# Fitting a nanobody to a carrier domain

An oily patch mixed with charges and loop backbone poses two chemical problems at once. A binder must cover the nonpolar side chains closely enough to displace water, while compensating any polar groups it buries. The carrier domain-containing protein from Pseudonocardiaceae offers such a site, and the binder here is a nanobody. All structures and judgments of binding are computed, with no experiment behind them.

Target sequence: MTTNEAVDSVADSEVATRISAYVETKAKAAVAHDTDLAEAGILTSMVAMEMVVFLESAFEISIIGRDLKMDNFRTVNTMAALVTRLRETAADA

Starting nanobody: QVQLQESGGGLVQAGGSLRLSCAASGNSISNLIMGWYRQAPGKEREFVAAIRPNGRTDYADSVKGRFTISRDNAKNTVYLQMNSLKPEDTAVYYCASLIMDYWGQGTQVTVSS

The two are predicted to dock like this:
């Protein structure tokens, strides 16, 4: 069953799934999409830097300074929301 | 872990210049995204500038063209050159490793008219 209402959900799900897969390579374990990566000890300074590079490359976006803040990288879900927002902005350009 | 210490703040007349320095210790900053934030009394901390390991820089619109961020990896130091200063630039300026909560203690910049 594929419907128009599922298209936006699938796009967001696919973004989150790709981010989750990358996070799991760093954690070497499964990570829930709402897990606080900083509290879990996964989001170190090195991982955060790698995450920015990954997100920009994988989703062809630019993460500018105001968006380079902990709250945007705290969970898979917040990174997916950031990516989705930045992709919508880039599409208007 | 990285410890960050800002210096170079002070009092300056509008239109003047200051250069802030951020000395890092404990680990190299060459792989880190480094930046400057500022906070004026009664306002939220706001982004000023960032520099990435590959040299790419980003600036807040309010400082673009007037401020320049740079880094010297050999000295493990980040700089903020602030030109054409305005009273609105008055704030405590913080050096930070962006995303990660490594922050300096801040240096006061006061711009008088």
């Amino acid at each position: 069953m594929t419907t128009n209402e599922a298209v936006d959900s699938v796009a967001d799900s696919e973004v989150a799934t790709r981010i989750s897969a990358y996070v799991e390579t760093k954690a070497k374990a499964a990570v829930a999409h709402d897990t606080d990566l900083a509290e879990a000890g996964i989001l170190t300074s090195m991982v955060a830097m790698e995450m920015v590079v990954f997100l920009e490359s994988a989703f062809e976006i630019s993460i500018i300074g105001r968006d380079l803040k902990m709250d945007n990288f705290r969970t898979v879900n917040t990174m997916a929301a950031l990516v989705t927002r930045l992709r919508e902005t880039a599409a208007d350009a | 872990q990285v410890q960050l210490q800002e210096s170079g703040g002070g009092l300056v007349q509008a239109g003047g210049s200051l250069r802030l320095s951020c000395a890092a210790s404990g680990n190299s900053i060459s792989n880190l995204i480094m930046g400057w934030y500022r906070q004026a009394p009664g306002k939220e901390r706001e982004f000023v500038a960032a520099i990435r390991p590959n040299g790419r820089t980003d600036y807040a619109d309010s400082v673009k063209g007037r401020f320049t961020i740079s880094r010297d990896n050999a000295k493990n130091t980040v700089y903020l050159q602030m030109n054409s200063l305005k009273p609105e630039d008055t704030a405590v300026y913080y050096c930070a490793s962006l995303i990660m909560d490594y922050w300096g203690q801040g240096t006061q910049v006061t711009v008088s008219s």

Numbering runs sequentially along each chain and follows no antibody scheme. The target presents nonpolar Met46, Ala48, Met49, Leu68, Met70 and Phe73 on helices, charges at Glu56, Arg66 and Lys69, and a loop from Ile63 to Gly65. The nanobody approaches mainly through its binding loops, CDR1, CDR2 and CDR3. Every swap is made in the nanobody, on the best version so far, called the working design.

## Design 1: Leu32Ile and Ile99Leu

Applied to the starting nanobody, Leu32Ile and Ile99Leu are predicted to disfavor binding. Leu32 in CDR1 originally rests on target Ser45, and Ile99 in CDR3 on target Ala48, Leu68 and Phe73. Both swaps only move a branch point, so shape may matter, but the variant has no reliable pose to inspect. Neither is kept.

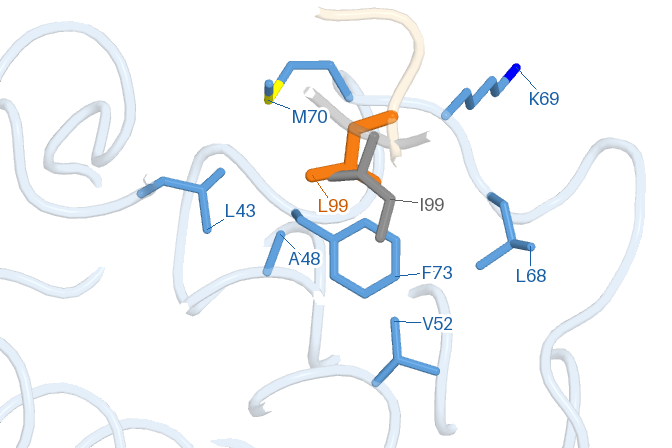
Ile99Leu near target Ala48, Leu68 and Phe73, with the old side chain gray, the new one orange and target residues blue. Each close-up shows one of several predicted models, with close polar atoms joined by dashes; the text goes by what most predictions agree on, which may be fewer bonds.

## Design 2: Arg52Tyr and Arg56Ile

Predicted binding after Arg52Tyr and Arg56Ile is worse than that of the working design. Both CDR2 arginines form salt bridges with target Glu56, and Arg52 also hydrogen-bonds to the backbone of target Ile63. The new arrangement is uncertain, though leaving the glutamate without either positive partner is a plausible cost. The arginines stay.

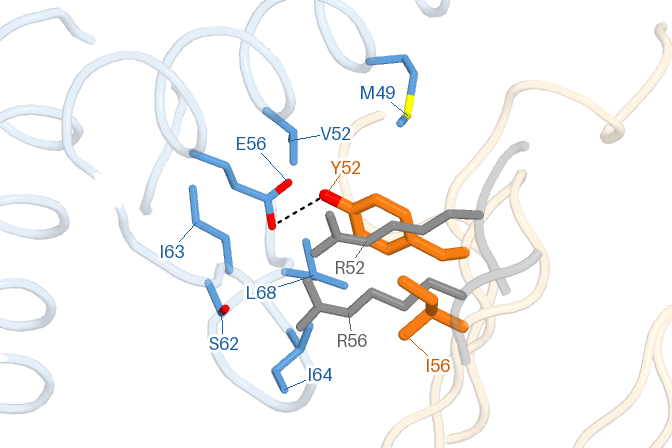
Arg52Tyr and Arg56Ile near target Met49, Glu56 and Ile63.

## Design 3: Leu98Trp

In a word, the prediction for Leu98Trp is worse. Leu98 in CDR3 lies against target Leu68, a pairing of aliphatic side chains. A broad, rigid indole may be too much for that space, although the model cannot place this variant with confidence. Leucine remains.

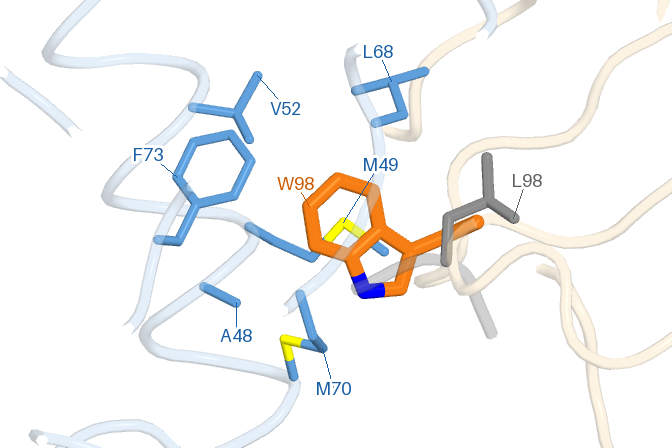
Leu98Trp near target Met49, Leu68 and Phe73.

## Design 4: Asn31Ile, Ile33Val and Pro53Lys

Together, Asn31Ile, Ile33Val and Pro53Lys sharply reduce predicted affinity. In CDR1, Asn31 grazes target Met46 and Met49 and Ile33 meets target Leu68, while Pro53 in CDR2 leans on Met49. Valine shortens one nonpolar contact, and lysine replaces a rigid ring with a flexible, charged chain. Either could hurt, but no dependable complex emerges, and all three swaps are dropped.

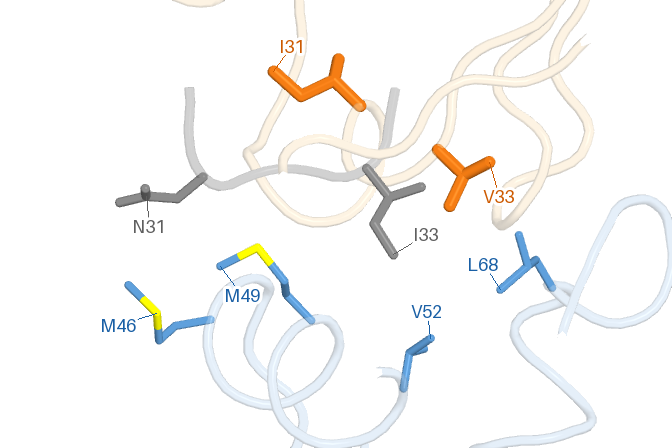
Ile33Val and Asn31Ile near target Met46, Met49 and Leu68.

## Design 5: Asn31Leu, Arg56Lys and Asp58Asn

If Asn31Leu, Arg56Lys and Asp58Asn are made, binding is expected to be poorer. Asn31 only skims the target's methionines, and Asp58 in CDR2 only skims target Gly65, whereas Arg56 pairs with target Glu56. Lysine keeps the charge but lacks arginine's flat, forked hydrogen-bonding group. With the pose unresolved, that explanation is tentative. The starting sequence stands.

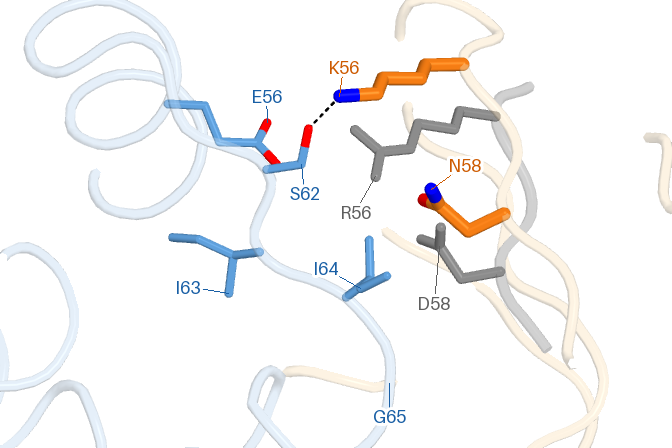
Arg56Lys and Asp58Asn near target Glu56, Ile64 and Gly65.

## Design 6: Asn31Ile and Arg52Leu

In the Asn31Ile and Arg52Leu variant, modelled recognition of the target improves. Leu52 gives up arginine's salt bridge and settles against target Met49, while Arg56 takes over the hydrogen bond to the backbone of target Ile63. Ile31 just brushes target Ser45, and Ile99 gains contact with target Lys69. One arginine apparently covers the polar needs here, freeing position 52 for a nonpolar contact. Both swaps enter the working design.

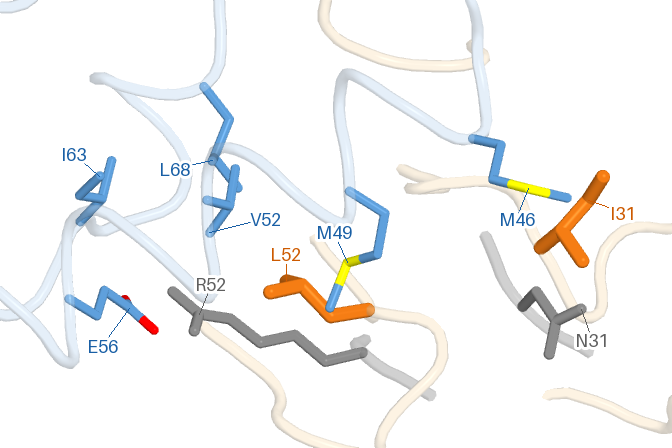
Arg52Leu and Asn31Ile near target Met46, Met49, Glu56 and Ile63.

## Design 7: Ala50Gly and Leu52Phe

Applied to the working design, Ala50Gly and Leu52Phe disfavor binding in the model. Position 50 in CDR2 loses its faint contact with target Gly65, and Phe52 meets target Leu68 instead of Met49. Ile99 gains a backbone hydrogen bond to that leucine, but Asp58 loses one to Gly65, and framework Phe47 leaves target Arg66. The rearrangement seems to cost more than it returns, and is not kept.

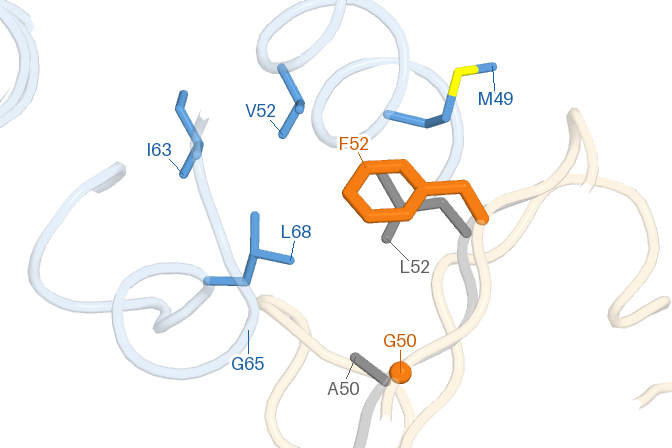
Leu52Phe and Ala50Gly near target Met49, Gly65 and Leu68.

## Design 8: Ile31Asn and Leu32Tyr

Predicted binding after Ile31Asn and Leu32Tyr is on par with that of the working design. Asn31 lies against target Met46, where isoleucine only brushed Ser45, and Tyr32 engages that serine more fully than leucine did. This edge of the interface may tolerate varied chemistry, or the two effects may cancel. The working design is unchanged.

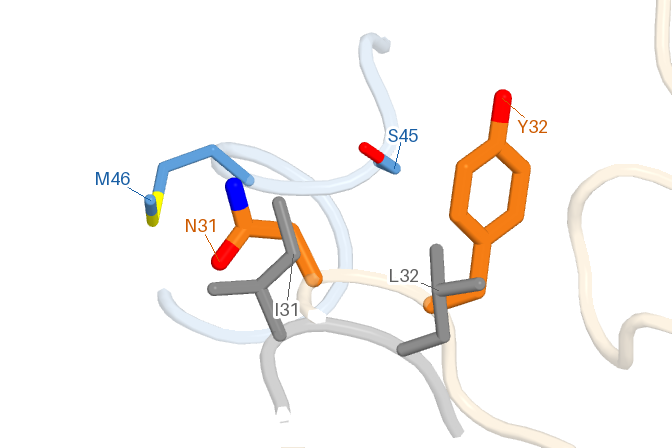
Ile31Asn and Leu32Tyr near target Ser45 and Met46.

## Design 9: Leu98Ile

Summed up briefly, the prediction for Leu98Ile is far worse. Leucine contacts target Leu68, and its isomer yields no trustworthy pose. Isoleucine branches nearer the backbone, which could strain this version of CDR3, but the contacts cannot explain so large a drop. Leu98 stays.

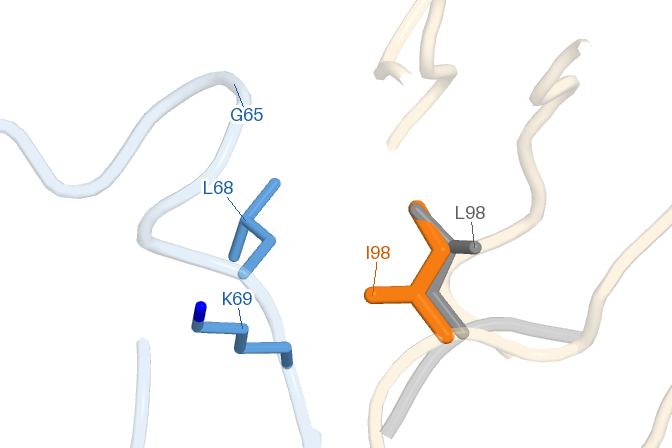
Leu98Ile near target Gly65, Leu68 and Lys69.

## Design 10: Ile31Val, Ala50Asn and Ile99Phe

The combination of Ile31Val, Ala50Asn and Ile99Phe enhances predicted affinity. Val31 shifts from the edge of target Ser45 onto Met46. Asn50 hydrogen-bonds to the backbone of target Gly65, which alanine's methyl cannot do, while Asp58 loses its own bond there. Phe99 retains target Ala48, Lys69 and Phe73, leaves Leu68, and reaches Leu43, Ser45 and Met70, as suits a broad ring on a largely nonpolar surface. Credit cannot be divided, and all three are carried forward.

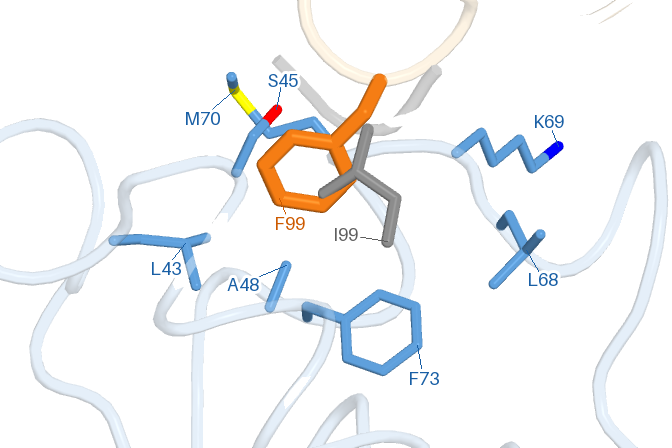
Ile99Phe among target Leu43, Ala48, Lys69, Met70 and Phe73.

## Design 11: Asn50Met, Leu52Tyr and Asn54Val

If Asn50Met, Leu52Tyr and Asn54Val are made in CDR2, binding is expected to be much poorer. Methionine cannot reproduce Asn50's hydrogen bond to target Gly65, and the other swaps alter residues resting on target Met49. The model finds no convincing placement, so the lost bond and crowding by tyrosine are only candidate causes. None is retained.

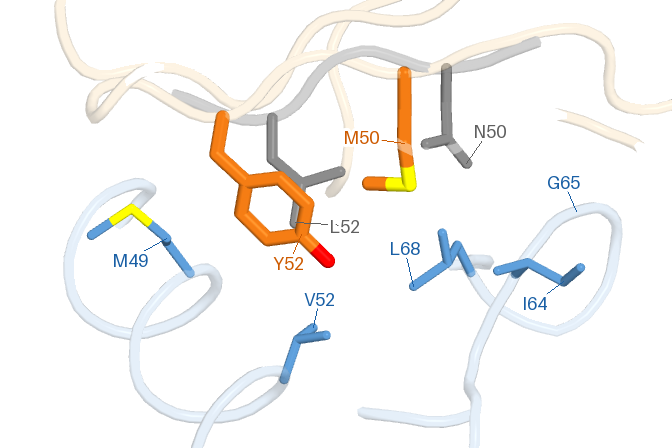
Leu52Tyr and Asn50Met near target Met49, Gly65 and Leu68.

## Design 12: Val31Tyr and Met100Ile

In the Val31Tyr and Met100Ile variant, modelled recognition is far poorer than in the working design. Tyr31 merely grazes target Ser45, abandoning valine's contact with Met46, and Pro53 loses that methionine too. In CDR3, Ile100 fails to keep even Met100's light touch on target Ser45 and Met70. Framework Tyr37 gains a hydrogen bond to target Gly65, apparently too little to offset uncovering Met46. Both swaps are discarded.

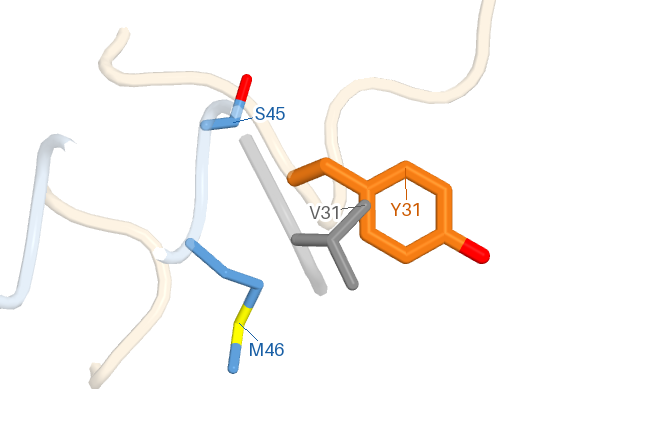
Val31Tyr near target Ser45 and Met46.

## Design 13: Leu98Ile

Applied to the present working design, Leu98Ile is predicted to favor binding. Leu98 now lies along target Arg66 and Lys69, and isoleucine moves to nonpolar Leu68. Phe99 loses target Phe73 but gains a backbone hydrogen bond with Met70, which may help outweigh a close approach of like charges between nanobody Arg45 and target Arg66.

The same swap fared far worse in design 9. Only positions 31, 50 and 99 differ between the two backgrounds, so its effect depends on one or more of them, plausibly the adjacent Phe99. Ile98 is kept.

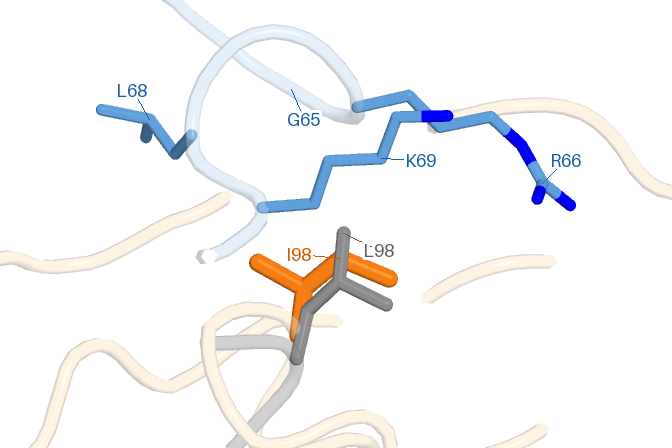
Leu98Ile near target Arg66, Leu68 and Lys69.

## Design 14: Arg56Lys and Ile98Lys

Predicted binding after Arg56Lys and Ile98Lys is far worse than that of the working design. Arg56 serves both target Glu56 and the Ile63 backbone, a double role that is harder for lysine. Lys98 replaces a contact with target Leu68 by a positive charge near Arg66 and Lys69. No firm pose distinguishes these possible costs, and neither swap survives.

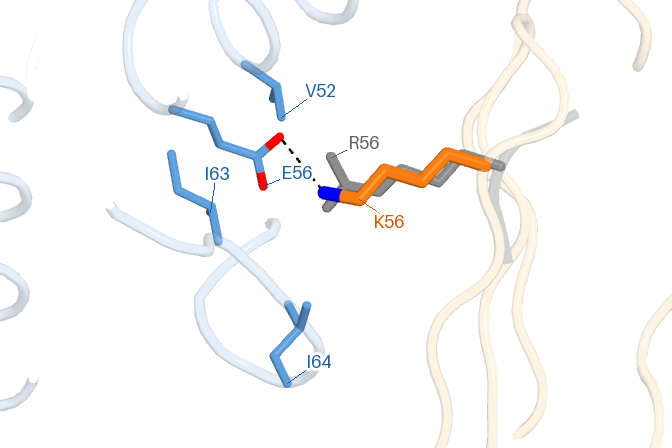
Arg56Lys near target Glu56, Ile63 and Ile64.

## Design 15: Ile98Leu and Phe99Ala

For Ile98Leu and Phe99Ala, the computed verdict is much worse. Leu98 still meets target Leu68, but Ala99 makes no lasting contact. The ring's coverage from target Leu43 to Met70 disappears, along with the backbone hydrogen bond, and Met100 leaves Met70. Removing the ring is the likelier main cause, although undoing Leu98Ile probably contributes. Ile98 and Phe99 remain.

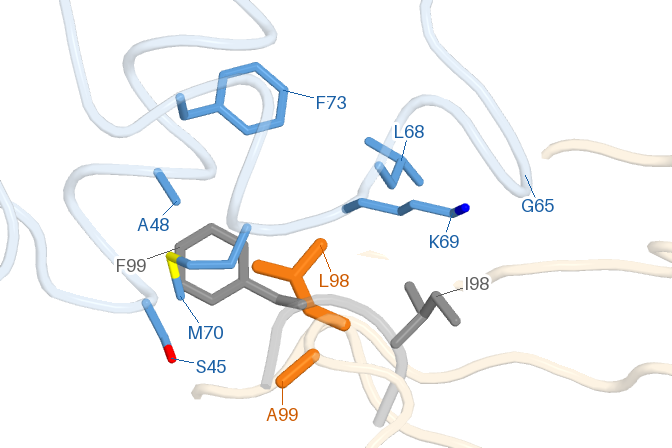
Phe99Ala and Ile98Leu near target Ala48, Leu68, Met70 and Phe73.

## Design 16: Ile33Phe and Asn50Gln

The Ile33Phe and Asn50Gln pair enhances predicted affinity. Phe33 keeps isoleucine's contact with target Leu68 and extends to Ala48 and Met49. Gln50, a methylene longer than asparagine, preserves the hydrogen bond to target Gly65 while also resting on Ile64. Elsewhere, Ile98 gains target Arg66 and Phe99 loses target Ser45. Both swaps appear to add nonpolar contact while retaining the earlier role, and both are kept.

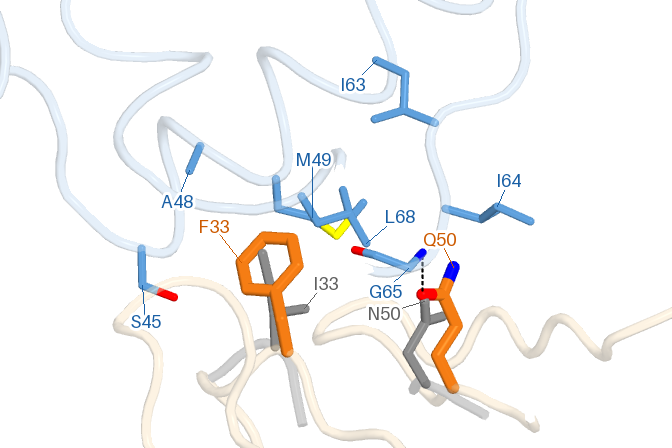
Ile33Phe and Asn50Gln near target Ala48, Met49, Ile64, Gly65 and Leu68.

## What the site asks of a binder

Design 16 is the best overall, with a confidently modelled interface and far better predicted binding than the start. It carries Asn31Val, Ile33Phe, Ala50Gln, Arg52Leu, Leu98Ile and Ile99Phe.

Final nanobody: QVQLQESGGGLVQAGGSLRLSCAASGNSISVLFMGWYRQAPGKEREFVAQILPNGRTDYADSVKGRFTISRDNAKNTVYLQMNSLKPEDTAVYYCASIFMDYWGQGTQVTVSS

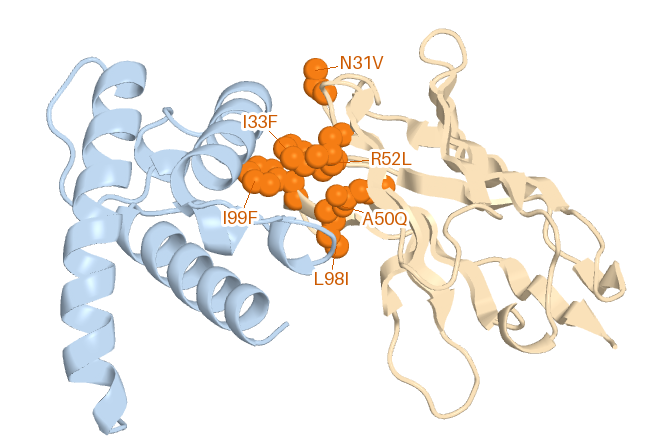
The whole final complex, with the target pale blue, the nanobody pale orange and side chains that differ from the start as orange spheres.

The predictions favor aromatic rings at nanobody positions 33 and 99, the first spanning target Ala48, Met49 and Leu68, the second Leu43, Ala48, Lys69 and Met70. Around them, they favor modest nonpolar side chains: Val31 on target Met46, Leu52 and Pro53 on Met49, and Met100 on Met70. Position 98 prefers isoleucine, but only in a suitable background.

For the polar groups, the predictions favor an amide at nanobody position 50 to reach the target's Gly65 backbone, and arginine at 56 to serve target Glu56 and the Ile63 backbone. They disfavor tryptophan at 98 and, with less certainty because these swaps came with others, rings at 52, replacement of Arg56, lysine at 53 or 98, and alanine at 99.